# Swapping side chains on a minibinder for the UPF0102 protein OZSIB_0600

The target was OZSIB_0600, a UPF0102 family protein from the bacterial candidate phyla; the sequence used may be one domain of it. The site considered here comprised a helix, nearby loops, short stretches of strand and the end of the chain.

Target sequence: MTKTRQSLGRRGEELAAALLEGKGMVILGRNVRTRYGELDLVARDGDTVVFVEVRSRTQTAHGDPLETVSRAKQGRVTRMARWYLAAHHLPADTYCRFDVVGVVFAPGCPPQVTHVVNAFWA

Starting binder, 65 residues with two main helices: PSIEELIEVAITRLEELYRHRSEPYKAPPGLSPEEREEARRRYREQVEINIRTYRLLLAELRALQ

A model of the two together, with the target as the first chain:
């Protein structure tokens, strides 16, 4: 991927983290990667561990950053979430949920950041 | 962790969750009766969700072997 896409993703994740922190959540991890998949952000919202998918777009790019997360992506995020809980020795009955943060960059405008709570989970 | 290690963890987590499902819920102190019942319901719902998701994870991991 180009440096521009990597930079856009990093900016989007920074904005998402700031939004979540502004809501009183604590960021527990960023860019968690393994051979099984990746998690963009992991946060704590009270007693709940929140796994966050960050989607970034420019206003001129196609696609809605808040589009429904595909079934394949949901499966990968679920594997990473359970890996995270196990790797950090969190109890099996830990409360958790999955959120999406969409970030839209537009020239001359502040980025639009939207947080969707409980965006997916079977 | 390896796929085998994750499978073992998933099995252990499921065994723990089944035990939690069968045990009485111990609510935090200081709750009203209505708050205690809500906490119990929320906890039991989370246990069921976690059982379902660990079962799905286990099936996915076994398919990768």
């Amino acid at each position: 991927m180009t440096k521009t896409r990597q930079s856009l993703g990093r900016r989007g994740e920074e904005l998402a983290a700031a939004l979540l922190e502004g809501k009183g959540m604590v960021i527990l991890g960023r860019n968690v990667r393994t051979r099984y998949g990746e998690l963009d952000l992991v946060a704590r919202d009270g007693d709940t561990v929140v796994f966050v998918e960050v989607r970034s777009r420019t206003q001129t790019a196609h696609g809605d950053p808040l589009e429904t997360v595909s079934r394949a992506k949901q499966g990968r995020v679920t594997r990473m979430a359970r890996w995270y809980l196990a790797a950090h020795h969190l109890p099996a009955d830990t409360y958790c949920r999955f959120d999406v943060v969409g970030v839209v960059f537009a020239p001359g405008c502040p980025p639009q950041v939207t947080h969707v709570v409980n965006a997916f989970w079977a | 962790p390896s796929i085998e290690e994750l499978i073992e963890v998933a099995i252990t987590r499921l065994e723990e969750l089944y035990r939690h499902r069968s045990e009485p819920y111990k609510a935090p102190p200081g709750l009203s009766p209505e708050e205690r019942e809500e906490a119990r319901r929320r906890y039991r719902e989370q246990v069921e969700i976690n059982i379902r998701t660990y079962r799905l994870l286990l099936a996915e991991l076994r398919a990768l072997q």

Every structure and effect on binding below is a prediction model's best guess, and none was measured. Each mutant was made from, and compared with, the best design up to that point, called the parent sequence. Swaps always refer to the binder, and target residues are marked as such.

## R13I, Q46W and R52V

The first mutant placed hydrophobic side chains at R13 in the first helix and at Q46 and R52 in the second. The starting binder had no reliable placement on the target, so these residues had no known partners. Predicted binding was reduced. The mutant had no reliable placement either, and contacts could not explain the loss.

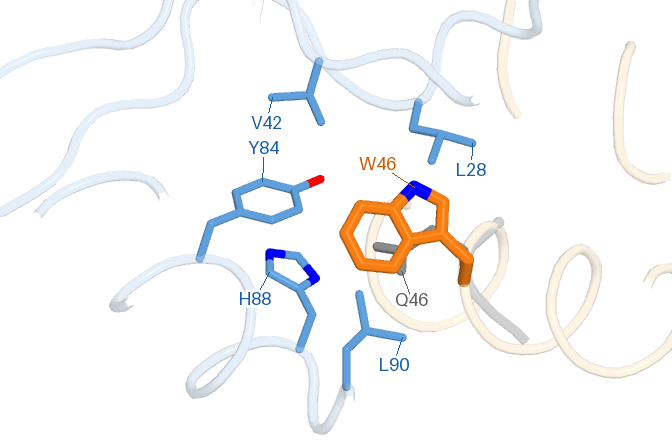
Q46W near target Y84, H88 and L90, with the old binder laid onto the new pose, the old side chain gray, the new one orange and target residues blue. Only one of the repeated predictions is pictured each time, with dashes for its possible hydrogen bonds; the text goes by what most predictions agree on, which may be fewer bonds.

## L17I

This swap exchanged L17, a first-helix leucine with no assignable contacts, for its isomer. The mutant's predicted affinity sank below that of the parent sequence. Its position remained uncertain. Isoleucine branches close to the backbone and suits helices less well, which may have mattered.

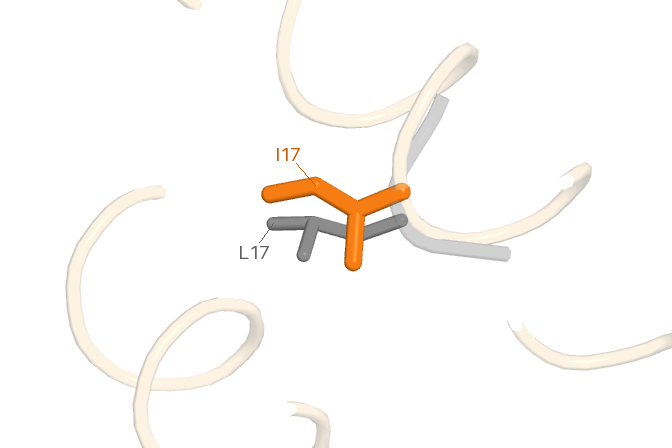
L17I, with the old binder laid onto the new pose and no target residue close enough to draw.

## R42K, Q46R and I49A

These second-helix swaps kept one positive charge, added another and trimmed a hydrophobic side chain, all at positions without established partners. The model expected binding to fall. No dependable interface emerged to show which swap was responsible.

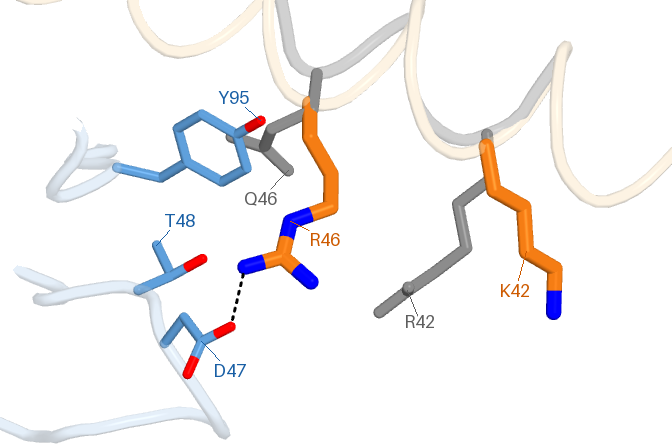
Q46R and R42K near target D47, T48 and Y95, with the old binder laid onto the new pose.

## R13M

Here R13, still without a known partner, became a flexible but uncharged methionine. The binder bearing R13M was predicted to underperform the parent sequence. Losing arginine's charge or hydrogen bond donors may have been costly, but the pose was too uncertain to tell.

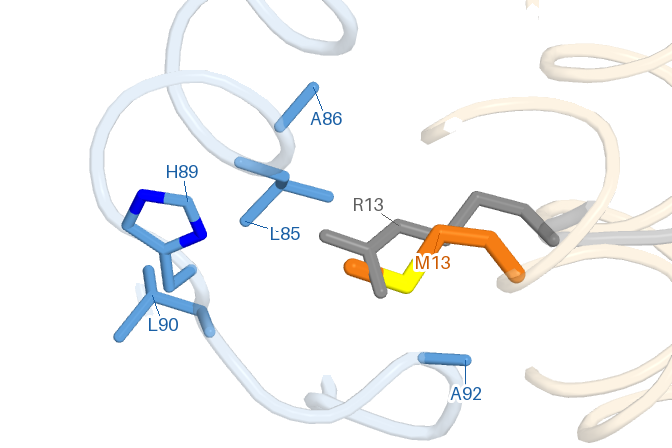
R13M near target L85, A86, H89, L90 and A92.

## S2V, I3E and R42K

This mutant altered S2 in the opening loop, I3 at the start of the first helix and R42 in the second, none with defined contacts. It was modelled as a looser binder than the parent sequence. It found no settled position, leaving the cause open.

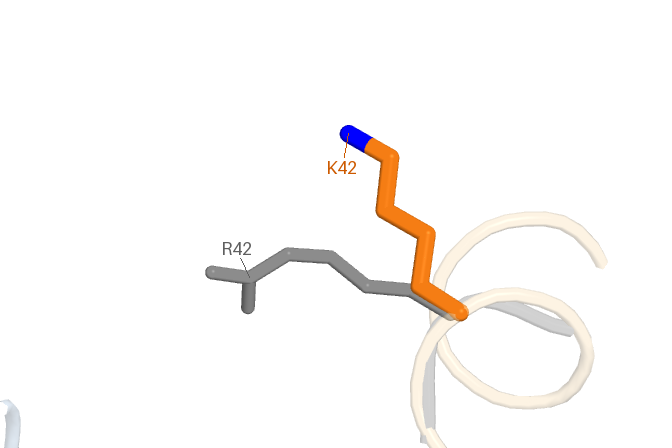
R42K, with the old binder laid onto the new pose and no target residue within drawing range.

## L6S, L17Y and Y54R

Two first-helix leucines and a second-helix tyrosine, all with unknown partners, gave way to more polar residues. For predicted binding, the combination was detrimental. Docking stayed uncertain, although shedding hydrophobic surface could have weakened either the binder's core or a potential interface.

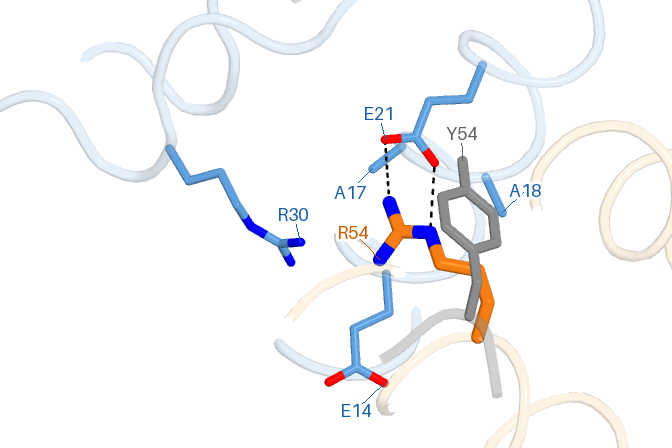
Y54R near target E14, E21 and R30, with the old binder laid onto the new pose.

## R42V, Y43N and E60Q

These swaps removed two charges and an aromatic ring from the second helix, where no contacts had been established. Computed binding declined. Without a trustworthy pose there was no structural explanation, and the starting binder remained the parent sequence.

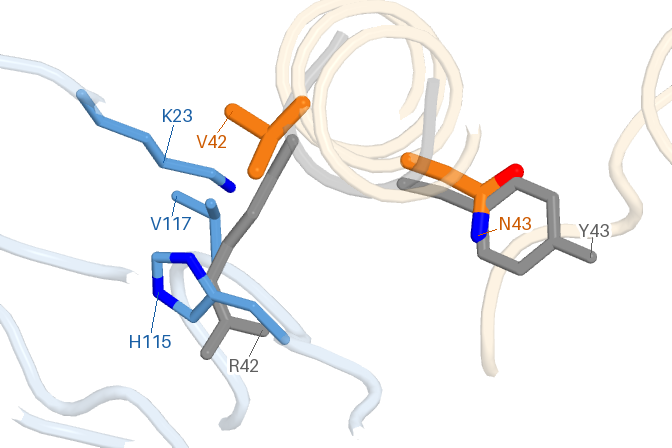
R42V and Y43N near target K23, H115 and V117, with the old binder laid onto the new pose.

## T53M

T53, midway along the second helix and likewise without known contacts, became methionine. The mutant's predicted affinity rose far above that of the parent sequence. The binder now had a well-defined position, with M53 packed against target R82, C96 and A122.

Threonine is short, polar and branched near the backbone. Methionine favors helices and can bend to fit between neighbors, so it probably anchored the binder by reaching nonpolar surface that threonine could not. This mutant became the parent sequence.

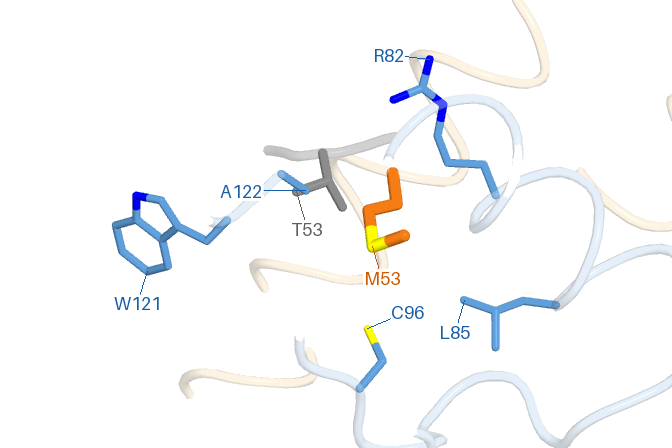
T53M among target R82, L85, C96, W121 and A122.

## E60D

Farther along the second helix, E60 lay against target R79 and formed salt bridges with target R79 and R82. The swap shortened it by one carbon. The model expected binding to hold at about the same level. D60 lost the packing but kept both bridges, suggesting that charge mattered more than length. The swap was not kept.

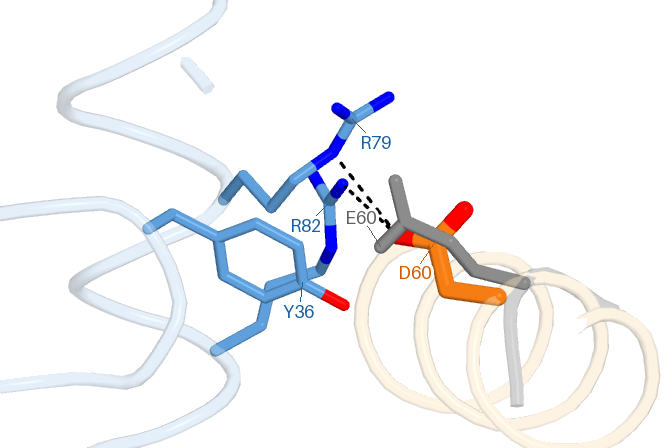
E60D near target Y36, R79 and R82.

## A39W and R42K

Both swaps lay early in the second helix. A39 only grazed target Y95, while R42 formed a salt bridge with target D47, hydrogen bonded to target T48 and rested on target Y95. The binder bearing both swaps did worse than the parent sequence in the prediction.

Neither W39 nor K42 held a steady contact. Lysine preserves the charge but lacks arginine's flat, branched tip, which can bond and stack at once. The bulky tryptophan could also have been at fault.

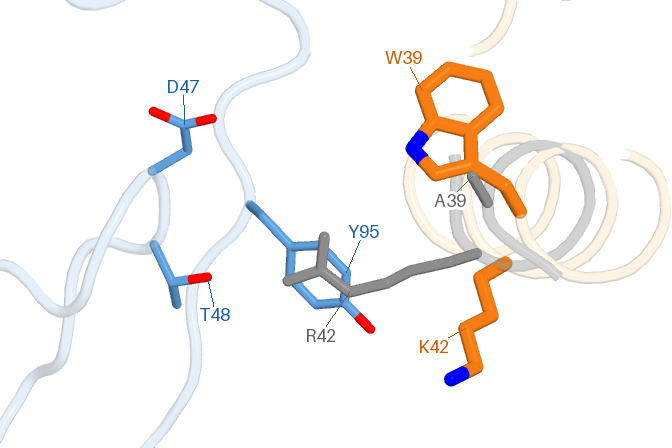
R42K and A39W near target D47, T48 and Y95.

## L17F, E45T and L57I

L17 packed against the target's loop at A92 and D93. In the second helix, E45 had no lasting partner and L57 leaned on target R82. The mutant was modelled as a far looser binder, and its placement became unreliable. The larger ring at 17 may have fitted poorly, or the two new branched residues may have strained the helix.

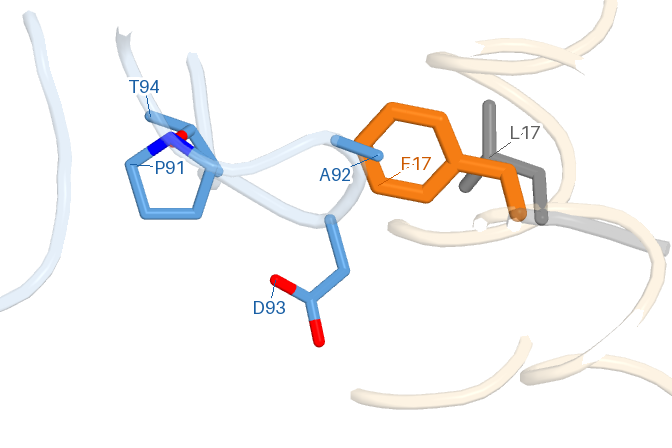
L17F near target P91, A92, D93 and T94, with the mutant laid onto the earlier design's pose.

## Y43F, Q46K and R52A

All three positions lay in the second helix. Y43 hydrogen bonded to target D93 and packed on target D93 and Y95. Q46 also touched target Y95, and R52 bonded to the backbone of target A122. For predicted binding, these swaps were strongly detrimental.

The binder adopted a different pose. F43 only brushed target Y95, K46 kept that partner and added a salt bridge to target D47, and A52 met target W121. The new bridge apparently could not compensate for the other changes, including the lost hydrogen bonds.

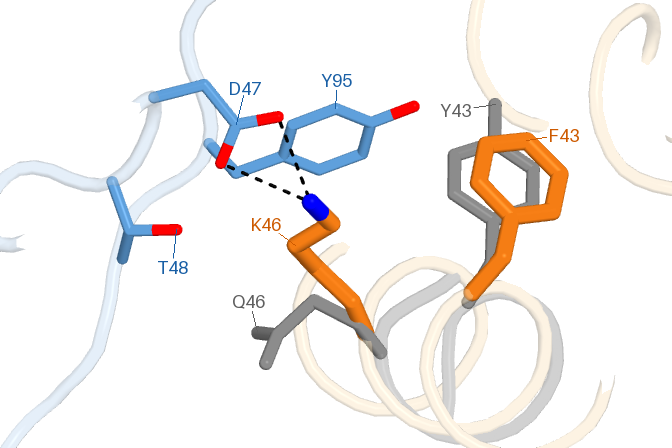
Q46K and Y43F near target D47, T48 and Y95, with the old binder laid onto the new pose.

## P1D and E45R

P1, at the binder's tip, rested on target A87, while E45 made no steady contact. Predicted binding improved after the two swaps. D1 hydrogen bonded to target H89, and the binder's unchanged R13 gained a bond to that residue's backbone.

These bonds plausibly secured the first helix. R45 still had no steady partner, but its reversed charge could have acted indirectly, so neither swap could claim the gain alone. Both entered the parent sequence.

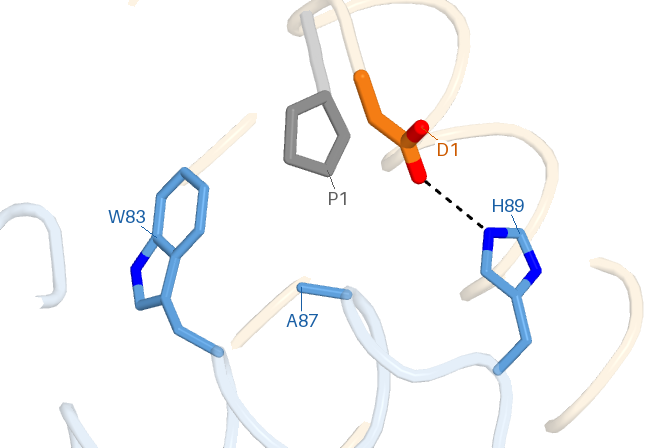
P1D near target W83, A87 and H89.

## M53V and L61K

In the second helix, M53 nestled among target R82, L85, C96 and A122, and L61 packed on target W83. The mutant's predicted affinity dropped far below that of the parent sequence, and the defined pose disappeared. Valine resembles the original threonine in shape, which fits the idea that position 53 needed reach as well as hydrophobicity. Putting a charge beside target W83 may also have hurt.

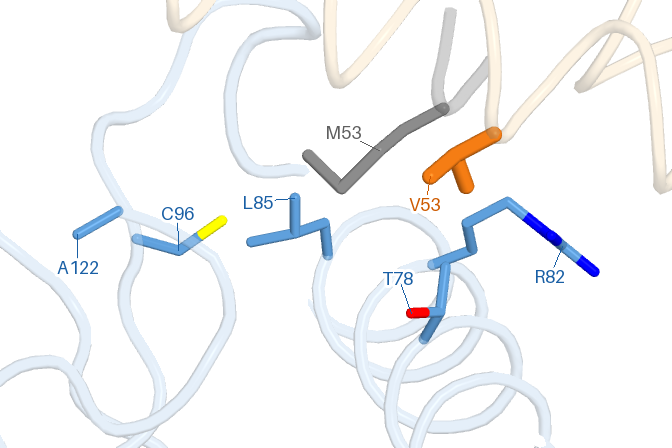
M53V among target T78, R82, L85, C96 and A122.

## R13G, L17M and L64E

R13 bonded to the backbone of target H89 and L90 and packed on target A92. L17 touched target A92 and D93, while L64, at the end of the second helix, lay against target R35. The model expected binding to fall sharply.

No reliable pose remained. Glycine cannot make arginine's side-chain bonds and tends to loosen helices, making R13G a plausible cause, though the other swaps could not be excluded.

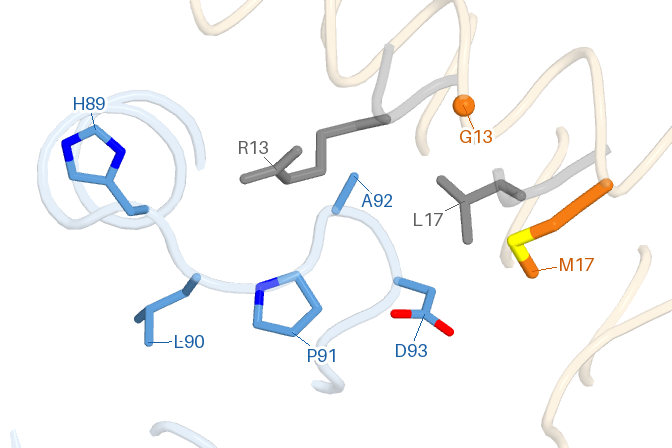
R13G and L17M beside the target loop from H89 to D93.

## R42P and R52W

R42 still engaged target D47, T48 and Y95, whereas R52 now only skimmed target A122. The binder bearing these swaps was predicted to underperform the parent sequence by a wide margin. P42 made only glancing contact with target Y95, as did W52 with target R82. Proline removed the arginine's polar bonds and probably distorted the helix, while tryptophan found little to pack against.

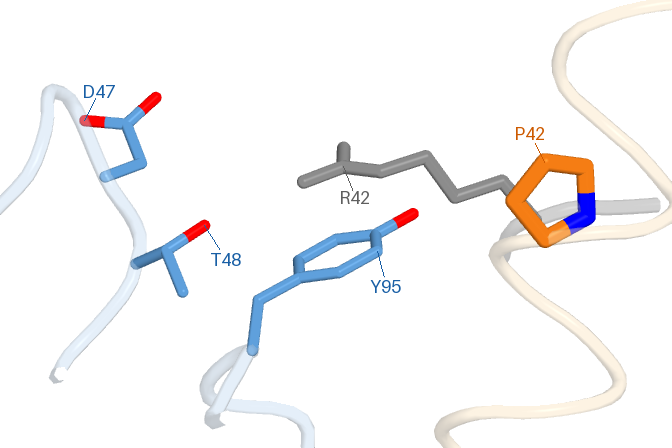
R42P near target D47, T48 and Y95.

## E60D on the updated parent sequence

E60 now hydrogen bonded to target Y36, besides packing on target R79 and bridging to target R79 and R82. The aspartate mutant was modelled as about as tight a binder as the parent sequence. D60 lost only the hydrogen bond, again suggesting that the salt bridges were what counted. The swap was set aside.

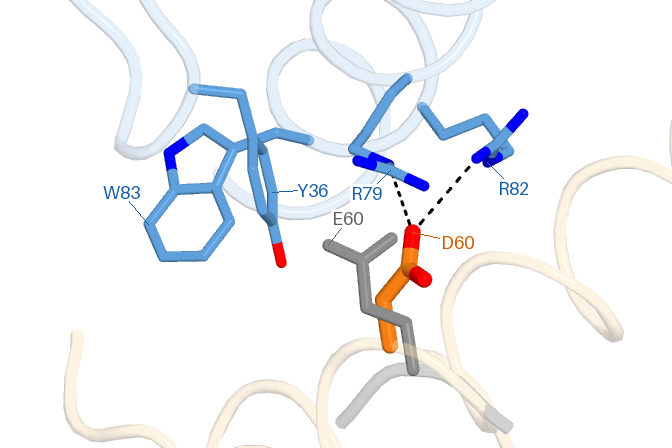
E60D near target Y36, R79, R82 and W83.

## D1E and E60L

This mutant lengthened D1, which bonded to target H89, and removed the charge of E60, the partner of target Y36, R79 and R82. For predicted binding, the pair was severely detrimental.

The binder shifted, with E1 meeting target R35 and Y36, and L60 packing on target V77. The binder's L6 left target W83 and A86 for Y36 and L85, and its V9 also lost target A86. Leucine cannot pair with arginine's charge, which likely helped dislodge the binder, although D1E may have contributed.

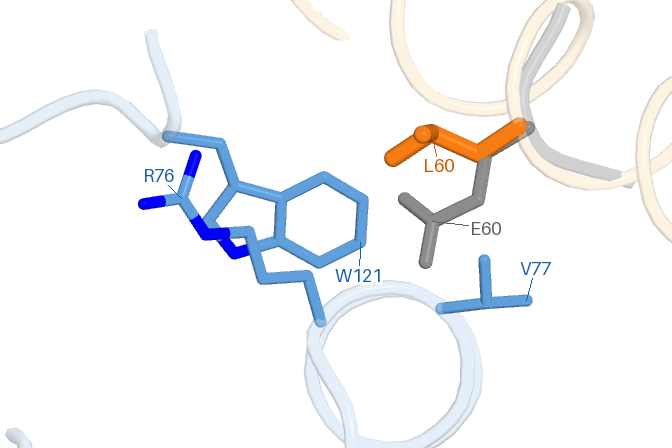
E60L near target R76, V77 and W121, with the old binder laid onto the new pose.

## H20L, E60D and L64D

H20, in the first helix, packed on target D93. E60 engaged target Y36, R79 and R82, and L64 rested on target R35. Predicted binding improved with these swaps.

L20 still touched target D93, although the binder's L17 no longer did. D60 kept both salt bridges but lost its other contacts. D64 retained the packing on target R35, added a salt bridge to it and took over the hydrogen bond to target Y36. The binder's I3 also reached target R35.

Since E60D alone had been neutral, the new charge pairing at 64 was an attractive explanation, but H20L or the combination could have mattered too. All three swaps were kept.

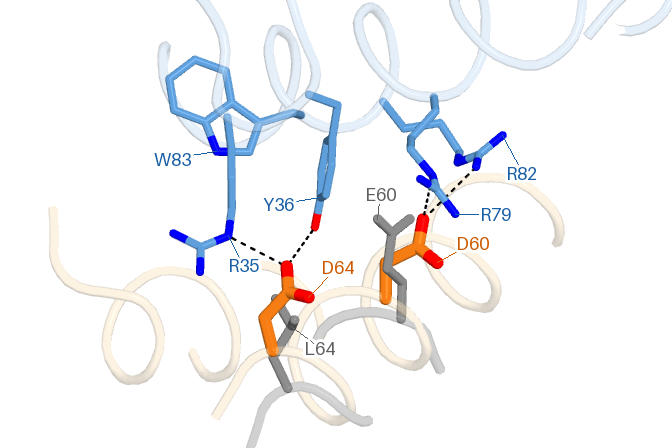
E60D and L64D near target R35, Y36, R79, R82 and W83.

## The resulting design

The best design carried P1D, H20L, E45R, T53M, E60D and L64D. It was predicted to bind far better than the starting binder, through a confidently modelled interface.

Final sequence: DSIEELIEVAITRLEELYRLRSEPYKAPPGLSPEEREEARRRYRRQVEINIRMYRLLLADLRADQ

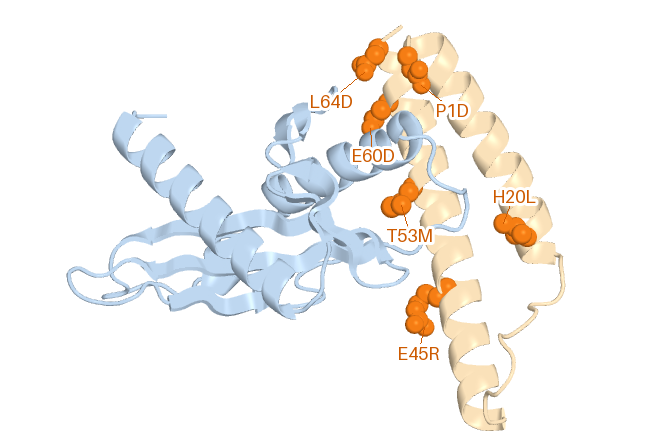
The whole final complex, with the target pale blue, the binder pale orange and side chains that differ from the start as orange spheres.

## What this target wants from a binder

The predictions favored a long, flexible hydrophobic side chain at binder position 53, reaching target R82, L85, C96 and A122. Methionine there was the only swap shown to help on its own. Nearby, the binder's L6, V9, Y54, L56 and L57 covered the target helix around R82, W83, A86 and A87.

Around that center, the predictions favored complementary charges: either acid at binder position 60 for target R79 and R82, aspartate at 64 for target R35 and Y36, and arginine at 42 for target D47, T48 and Y95. The binder's D1, R13, Y43 and N50 supplied hydrogen bonds along the target loop from H89 to T94, with L17 and L20 packing alongside.

The predictions argued against short branched residues at 53, an uncharged residue at 60, replacing R13, L17, R42 or Y43, and putting glycine or proline within the helices. Most of these warnings came from combined swaps or uncertain poses, so they are less secure than the preference for M53.